# Binding a mixed polar and nonpolar site on an ArsR-type protein

This site on the target, an HTH arsR-type domain-containing protein, mixes several kinds of chemistry. Nonpolar side chains on its helices lie beside a loop carrying an amide and an arginine, with acidic residues farther along. A binder has to cover nonpolar surface while offering partners to the polar groups it takes out of water.

Target sequence: MNYQSLRQDELERVSSLFKILGHPKRLQLLYLLMQNRMTVSEISQALEWEQSAVSHQLQLLKQKKLVTASRRGKNMVYQLTSPQIMALIADAIEDRNLGR

Starting minibinder, 92 residues: NLRKRVDNTNDPEELKRLIKIFKKGIKEAEKAIKKLEKELAKAKKAYAEGGGDPKELAEEIAELEIEIAMNDVKRRQHRRMKEEAQEKLAAN

All structures and effects described here are predictions from a model, and none has been checked by experiment.

The starting binder meets the target with its third helix, running from binder Glu63, beside target Arg37, to binder Arg80, beside target Tyr31 and Ile93. Edits are always to the binder and lie in this helix unless stated otherwise. Each variant is made from the current lead, the best design up to that point.

## The Pro83 patch and the target's acidic helix

Glu65 to Arg together with Ala69 to Lys makes predicted binding far weaker. Binder Glu65 only grazes target Pro83, whereas Ala69 rests against target Pro83 and Met86. The variant cannot be placed reliably on the target. A long, charged lysine may fit poorly on this nonpolar patch, though the charge reversal at 65 could also matter. Neither edit is kept.

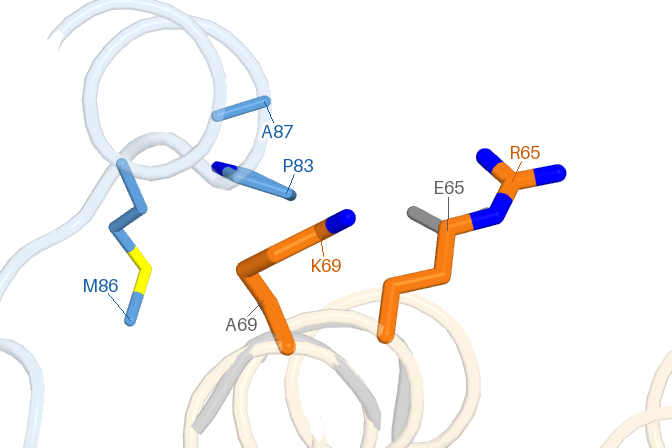
Ala69 to Lys and Glu65 to Arg near target Pro83, Met86 and Ala87, with old side chains in gray, new ones in orange and target residues in blue. Only one of the repeated predictions is pictured each time, with dashes for its possible hydrogen bonds; only those that persist from model to model count as bonds in the text.

With Lys74 to Met, Arg76 to Gly and Glu87 to Asp, computed binding goes down sharply. Binder Lys74 and Glu87 hardly reach the target, but Arg76 lies against target Ala90 and Glu94 and forms salt bridges with Asp91 and Glu94. Glycine offers no such pairing and tends to loosen helices, making it the likeliest cause, although the variant has no dependable pose to inspect. The starting design remains the current lead.

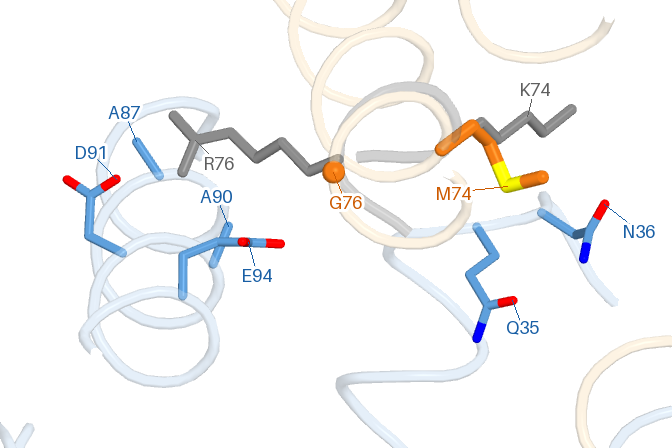
Arg76 to Gly and Lys74 to Met, with target Gln35, Asn36, Ala90, Asp91 and Glu94.

## Around target Arg37 and the neighboring strand

Ala29 to Thr with Glu67 to Asp has a positive predicted effect, and both edits enter the current lead. Binder position 29, in the second helix, has no lasting target contact before or after. Asp67 keeps the salt bridge to target Arg37 with a side chain one carbon shorter. Nearby, binder Met70 gains contact with target Gln35, while binder Ile66 loses target Met86. A shorter acid may give up less freedom on pairing, but the two edits cannot be separated.

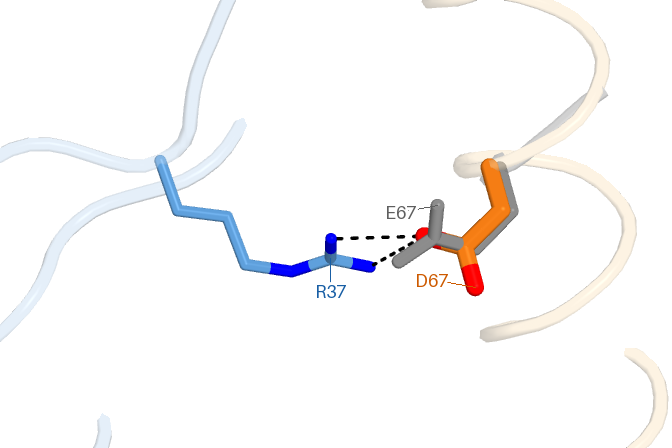
Glu67 to Asp beside target Arg37.

Ile66 to Ser weakens predicted binding. The isoleucine sits against target Thr81, Ser82 and Pro83, an area that serine merely skims. Binder Glu63 also loses its hydrogen bond to target Gln79. A new salt bridge from binder Glu87 to target Arg96 apparently cannot make up for these losses, which suggests that position 66 needs nonpolar bulk. Ile66 stays.

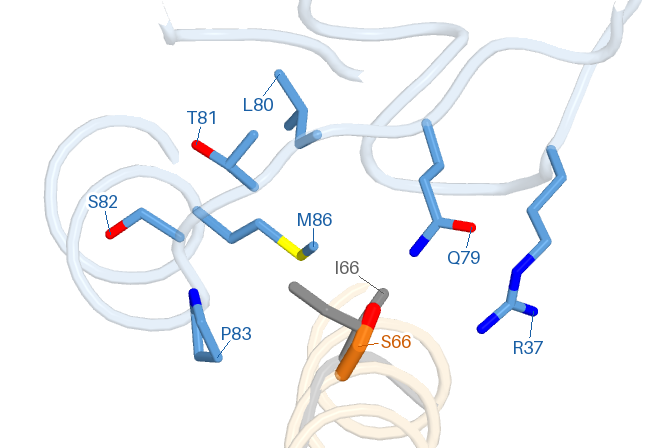
Ile66 to Ser, with target Arg37, Gln79 through Pro83, and Met86.

Met70 to Gln leaves computed binding about the same. Methionine lies across target Gln35, Asn36 and Arg37. Glutamine contacts target Gln35, Asn36 and Met86, and forms hydrogen bonds to Arg37 and the backbone of Leu33. These bonds may just repay the cost of taking an amide out of water. The current lead keeps methionine.

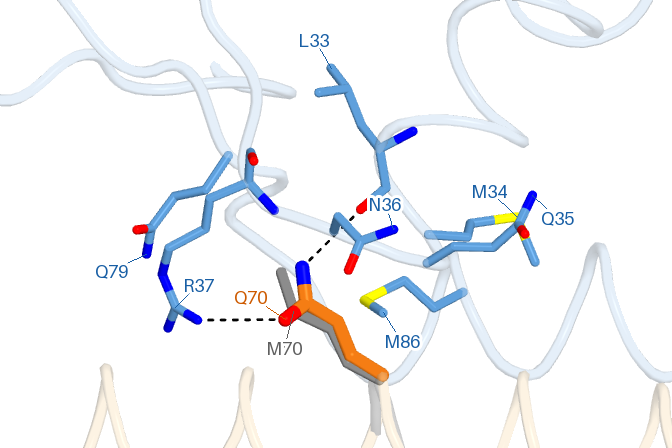
Met70 to Gln among target Leu33 through Arg37, Gln79 and Met86.

For Glu63 to Ile with Glu65 to Asp, the predicted effect is negative. Binder Glu63 pairs with target Arg37 and hydrogen-bonds to target Gln79, while isoleucine only brushes the arginine. Either acid at 65 stays at the fringe of target Pro83, and binder Met70 loses target Gln35. The missing carboxylate at 63 is the more plausible cause. Both edits are dropped.

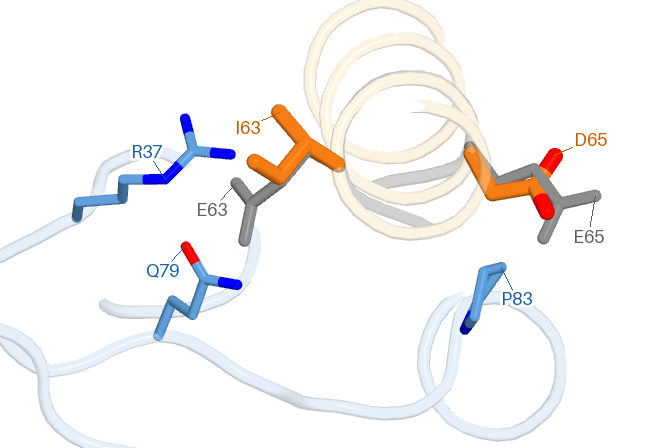
Glu63 to Ile and Glu65 to Asp, with target Arg37, Gln79 and Pro83.

Ile66 to Met combined with Asp67 to Glu sends computed binding down. Methionine gives up target Thr81 and reaches Leu80 and Met86, and the restored glutamate still pairs with target Arg37. However, binder Glu63 loses its bond to target Gln79, and binder Met70 leaves target Gln35. The longer, more flexible side chains may seat the helix less well. The current lead is unchanged.

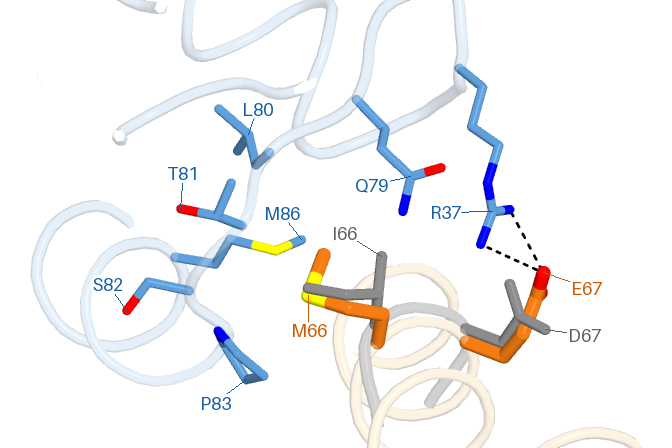
Ile66 to Met and Asp67 to Glu, with target Arg37, Gln79 through Pro83, and Met86.

Asp67 to Gln, on its own, gives weaker predicted binding. The salt bridge with target Arg37 dwindles to a faint contact. Binder Glu63 loses its bond to target Gln79, and binder Met70 comes away from target Gln35 and Arg37. The negative charge at 67 therefore seems to steady neighboring contacts as well as its own, and aspartate is retained.

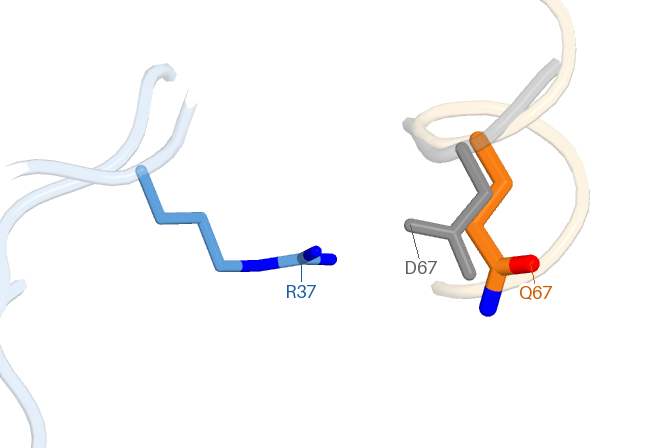
Asp67 to Gln next to target Arg37.

Ile66 to Trp has a large negative predicted effect. Isoleucine fits against target Thr81, Ser82 and Pro83, but with tryptophan no trustworthy complex emerges. The indole is probably too large for this spot. Taken with the serine result, this points to a limited range of suitable sizes, and the current lead keeps isoleucine.

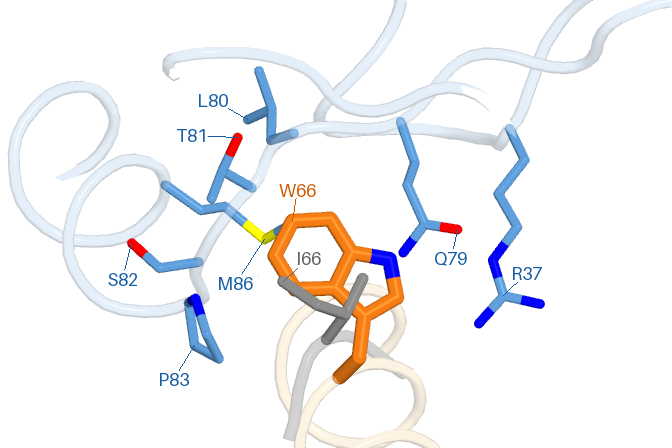
Ile66 to Trp, with target Arg37, Gln79 through Pro83, and Met86.

## Target Tyr31, Gln35 and Asn36

Lys74 to Arg, Gln77 to His and His78 to Tyr together make predicted binding stronger, and all three are carried forward. Binder Arg74 keeps the lysine's contact with target Gln35, including a hydrogen bond to its backbone, and adds a bond to target Asn36. Binder His77 lets go of target Gln35 but still lies against and hydrogen-bonds to target Tyr31, which binder Val73 now touches too. Neither residue at 78 makes steady target contact. A better fit around the tyrosine and loop may explain the gain, but no single edit can be credited.

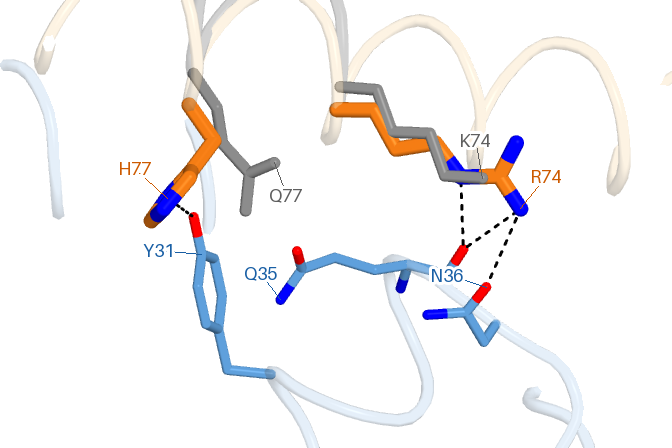
Gln77 to His and Lys74 to Arg, with target Tyr31, Gln35 and Asn36.

## Along the binder's contact helix

After Glu63 to Ala, Ala69 to Leu and Arg76 to Ile, computed binding goes down steeply. In the current lead, these positions respectively pair with target Arg37, rest on Pro83 and Met86, and bridge to Asp91 and Glu94. The variant has no reliable pose and is discarded. Removing charges at both ends while enlarging a central side chain offers several possible causes.

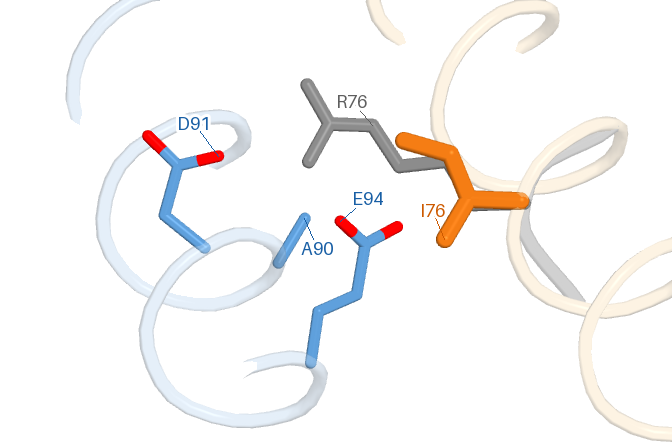
Arg76 to Ile near target Ala90, Asp91 and Glu94, with the variant laid onto the earlier design's pose.

The variant with Ala69 to Tyr, Met70 to Tyr and Glu87 to Phe shows much weaker predicted binding. Binder Ala69 lies against target Pro83 and Met86, and binder Met70 against target Gln35 through Arg37, while binder Glu87 scarcely meets target Arg96. The variant's placement is uncertain, but two adjacent aromatic rings could well crowd the center of the interface. None of the edits is adopted.

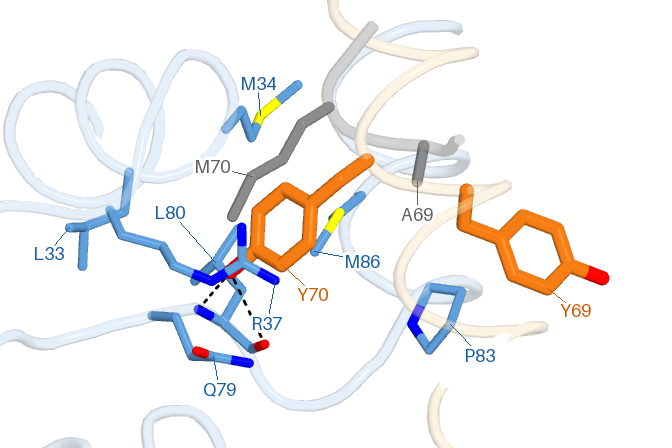
Met70 to Tyr and Ala69 to Tyr, with target residues including Leu33, Met34, Arg37, Pro83 and Met86.

Glu63 to Leu plus Asp67 to Glu has a negative predicted effect. Leucine trades the salt bridge with target Arg37 for glancing contacts with that residue and target Gln79, while position 67 keeps its bridge. As with isoleucine at 63, one acid beside the arginine appears less favorable than two, though the longer acid at 67 may contribute. Glu63 and Asp67 stay.

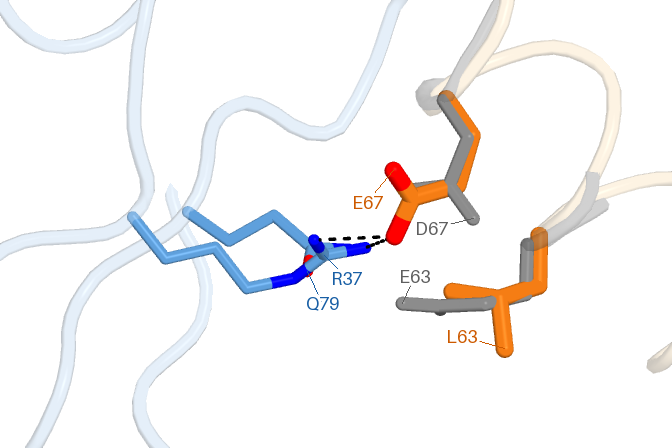
Glu63 to Leu and Asp67 to Glu beside target Arg37 and Gln79.

With Ile66 to Val, Arg74 to Asn and Arg80 to Lys, predicted binding is far weaker. Valine keeps target Pro83 but loses Thr81, and asparagine keeps target Gln35 but loses the bond to Asn36. Binder Arg80 hydrogen-bonds to target Tyr31 and leans on Ile93, whereas lysine only grazes target Ile93 and Arg96. Binder Met70, Val73 and His77 also lose packing contacts. Several small losses of reach seem to add up, and the variant is set aside.

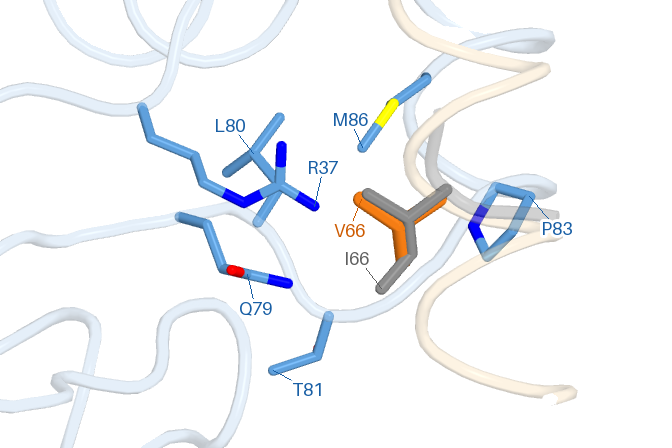
Ile66 to Val, with target residues including Thr81, Pro83 and Met86.

Glu63 to Ala, Arg74 to Gln and Arg80 to Trp bring computed binding down by a wide margin. Alanine loses the salt bridge to target Arg37, and glutamine loses the hydrogen bonds to target Gln35 and Asn36. Tryptophan covers target Tyr31, Ile93 and Glu94 but lacks the arginine's bond to the tyrosine. Binder Met70, Val73 and Arg76 lose some packing too. Added ring surface does not seem to offset these losses, and the current lead stands.

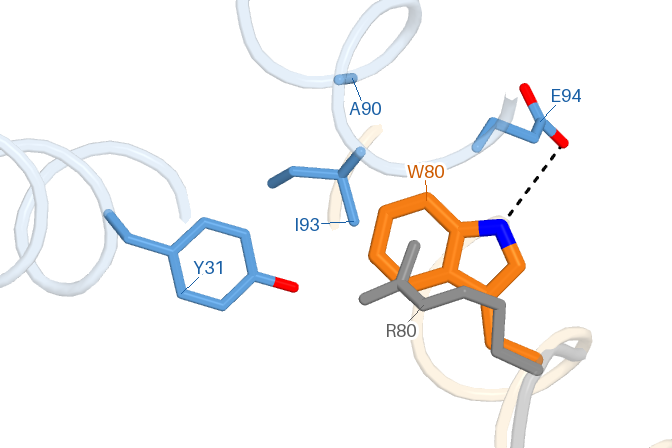
Arg80 to Trp, with target Tyr31, Ala90, Ile93 and Glu94.

For Glu65 to Arg with Val73 to Arg, the predicted effect is strongly negative. Binder Glu65 is peripheral, but Val73 nestles against target Tyr31 and Met34, where a long, charged side chain would probably be hard to accommodate. No credible pose results, and the edits are dropped. Because both variants containing Arg65 fare badly, that edit cannot be assumed harmless.

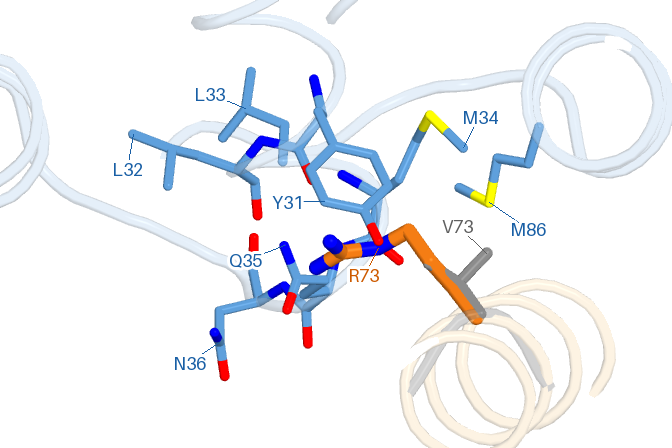
Val73 to Arg near target Tyr31 through Asn36 and Met86, with the variant superimposed on the earlier design's pose.

## The binder's basic residues in the third and first helices

Arg79 to Lys makes no appreciable difference to predicted binding. Neither side chain at this binder position holds a steady contact with the target, and the positive charge is preserved, which probably explains the tolerance. The current lead retains arginine.

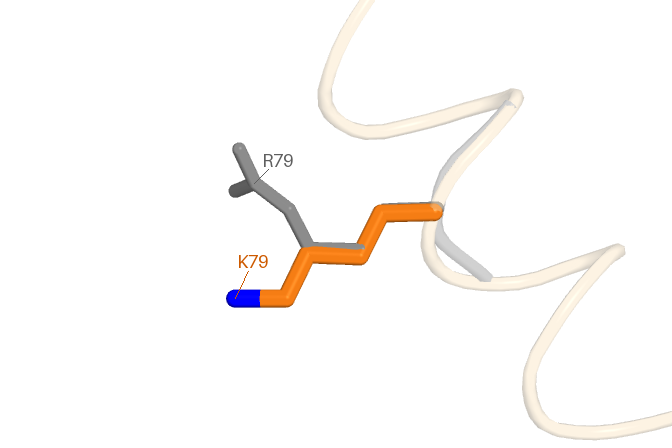
Arg79 to Lys, with no target residue near enough to draw.

Arg74 to Lys with Arg76 to His leaves predicted binding much weaker. Here lysine makes the same contacts with target Gln35 and Asn36 as arginine does. Histidine, however, loses the salt bridges to target Asp91 and Glu94 and the contact with Ala90, and only just reaches Glu94. Binder Arg80 gains a bridge to that glutamate without rescuing the variant. The short, mostly neutral histidine is the likely cause, and neither edit is kept.

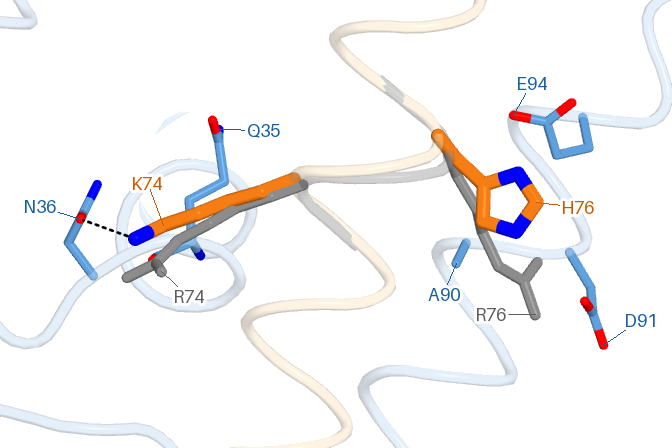
Arg74 to Lys and Arg76 to His, with target Gln35, Asn36, Ala90, Asp91 and Glu94.

With Arg3 to Gln, computed binding goes up, and the variant becomes the current lead. This position lies in the binder's first helix, and neither residue makes lasting contact with the target. The contacts do not explain the gain.

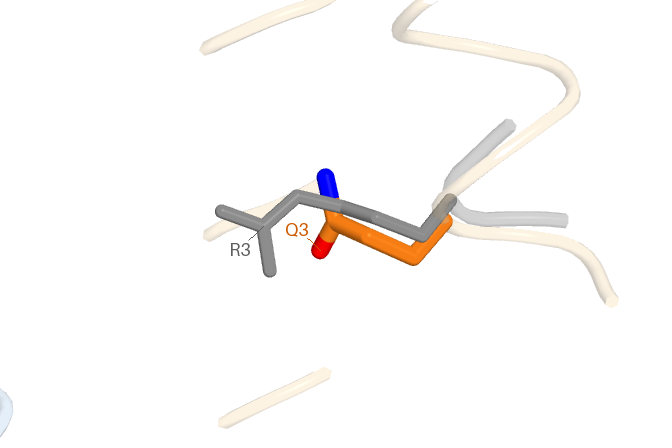
Arg3 to Gln, with no target residue close enough to show.

## The whole interface

The best design carries Arg3 to Gln, Ala29 to Thr, Glu67 to Asp, Lys74 to Arg, Gln77 to His and His78 to Tyr. Its predicted binding is far stronger than that of the starting design, and its interface is modelled with confidence.

Final sequence: NLQKRVDNTNDPEELKRLIKIFKKGIKETEKAIKKLEKELAKAKKAYAEGGGDPKELAEEIAELEIDIAMNDVRRRHYRRMKEEAQEKLAAN

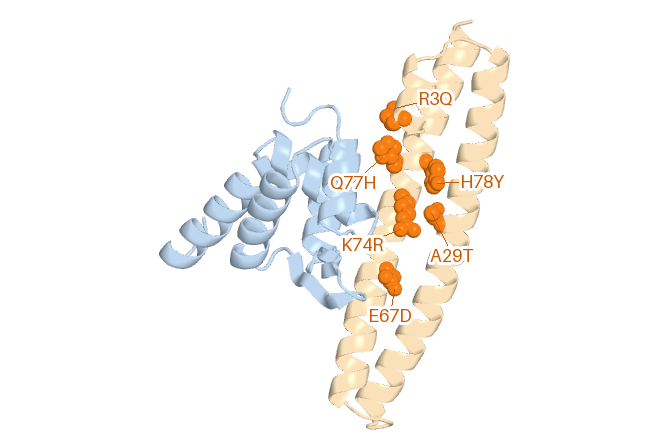
The whole final complex, with the target in pale blue, the binder in pale orange and side chains that differ from the start as orange spheres.

The predictions favor a helix with complementary charges at its ends and compact side chains between them. At one end, they favor acids at binder positions 63 and 67, both paired with target Arg37, with aspartate the apparent preference at 67. At the other, they favor long, basic side chains: binder Arg76 for target Asp91 and Glu94, and binder Arg80 for target Tyr31, Ile93 and Glu94.

In the middle, they favor binder Ile66 against target Thr81 and Pro83, a small Ala69 against target Pro83 and Met86, and Val73 against target Tyr31 and Met34. Binder position 70 accepts methionine or glutamine about equally. Hydrogen-bonding side chains complete the face, with binder Arg74 at target Gln35 and Asn36, and binder His77 at target Tyr31.

The predictions disfavor serine or tryptophan at binder position 66 and a neutral amide at 67, each shown by a single edit. On the less direct evidence of combined edits, they also disfavor removing the acid at 63, replacing the arginines at 76 and 80, and placing bulky or charged side chains at 69, 70 or 73.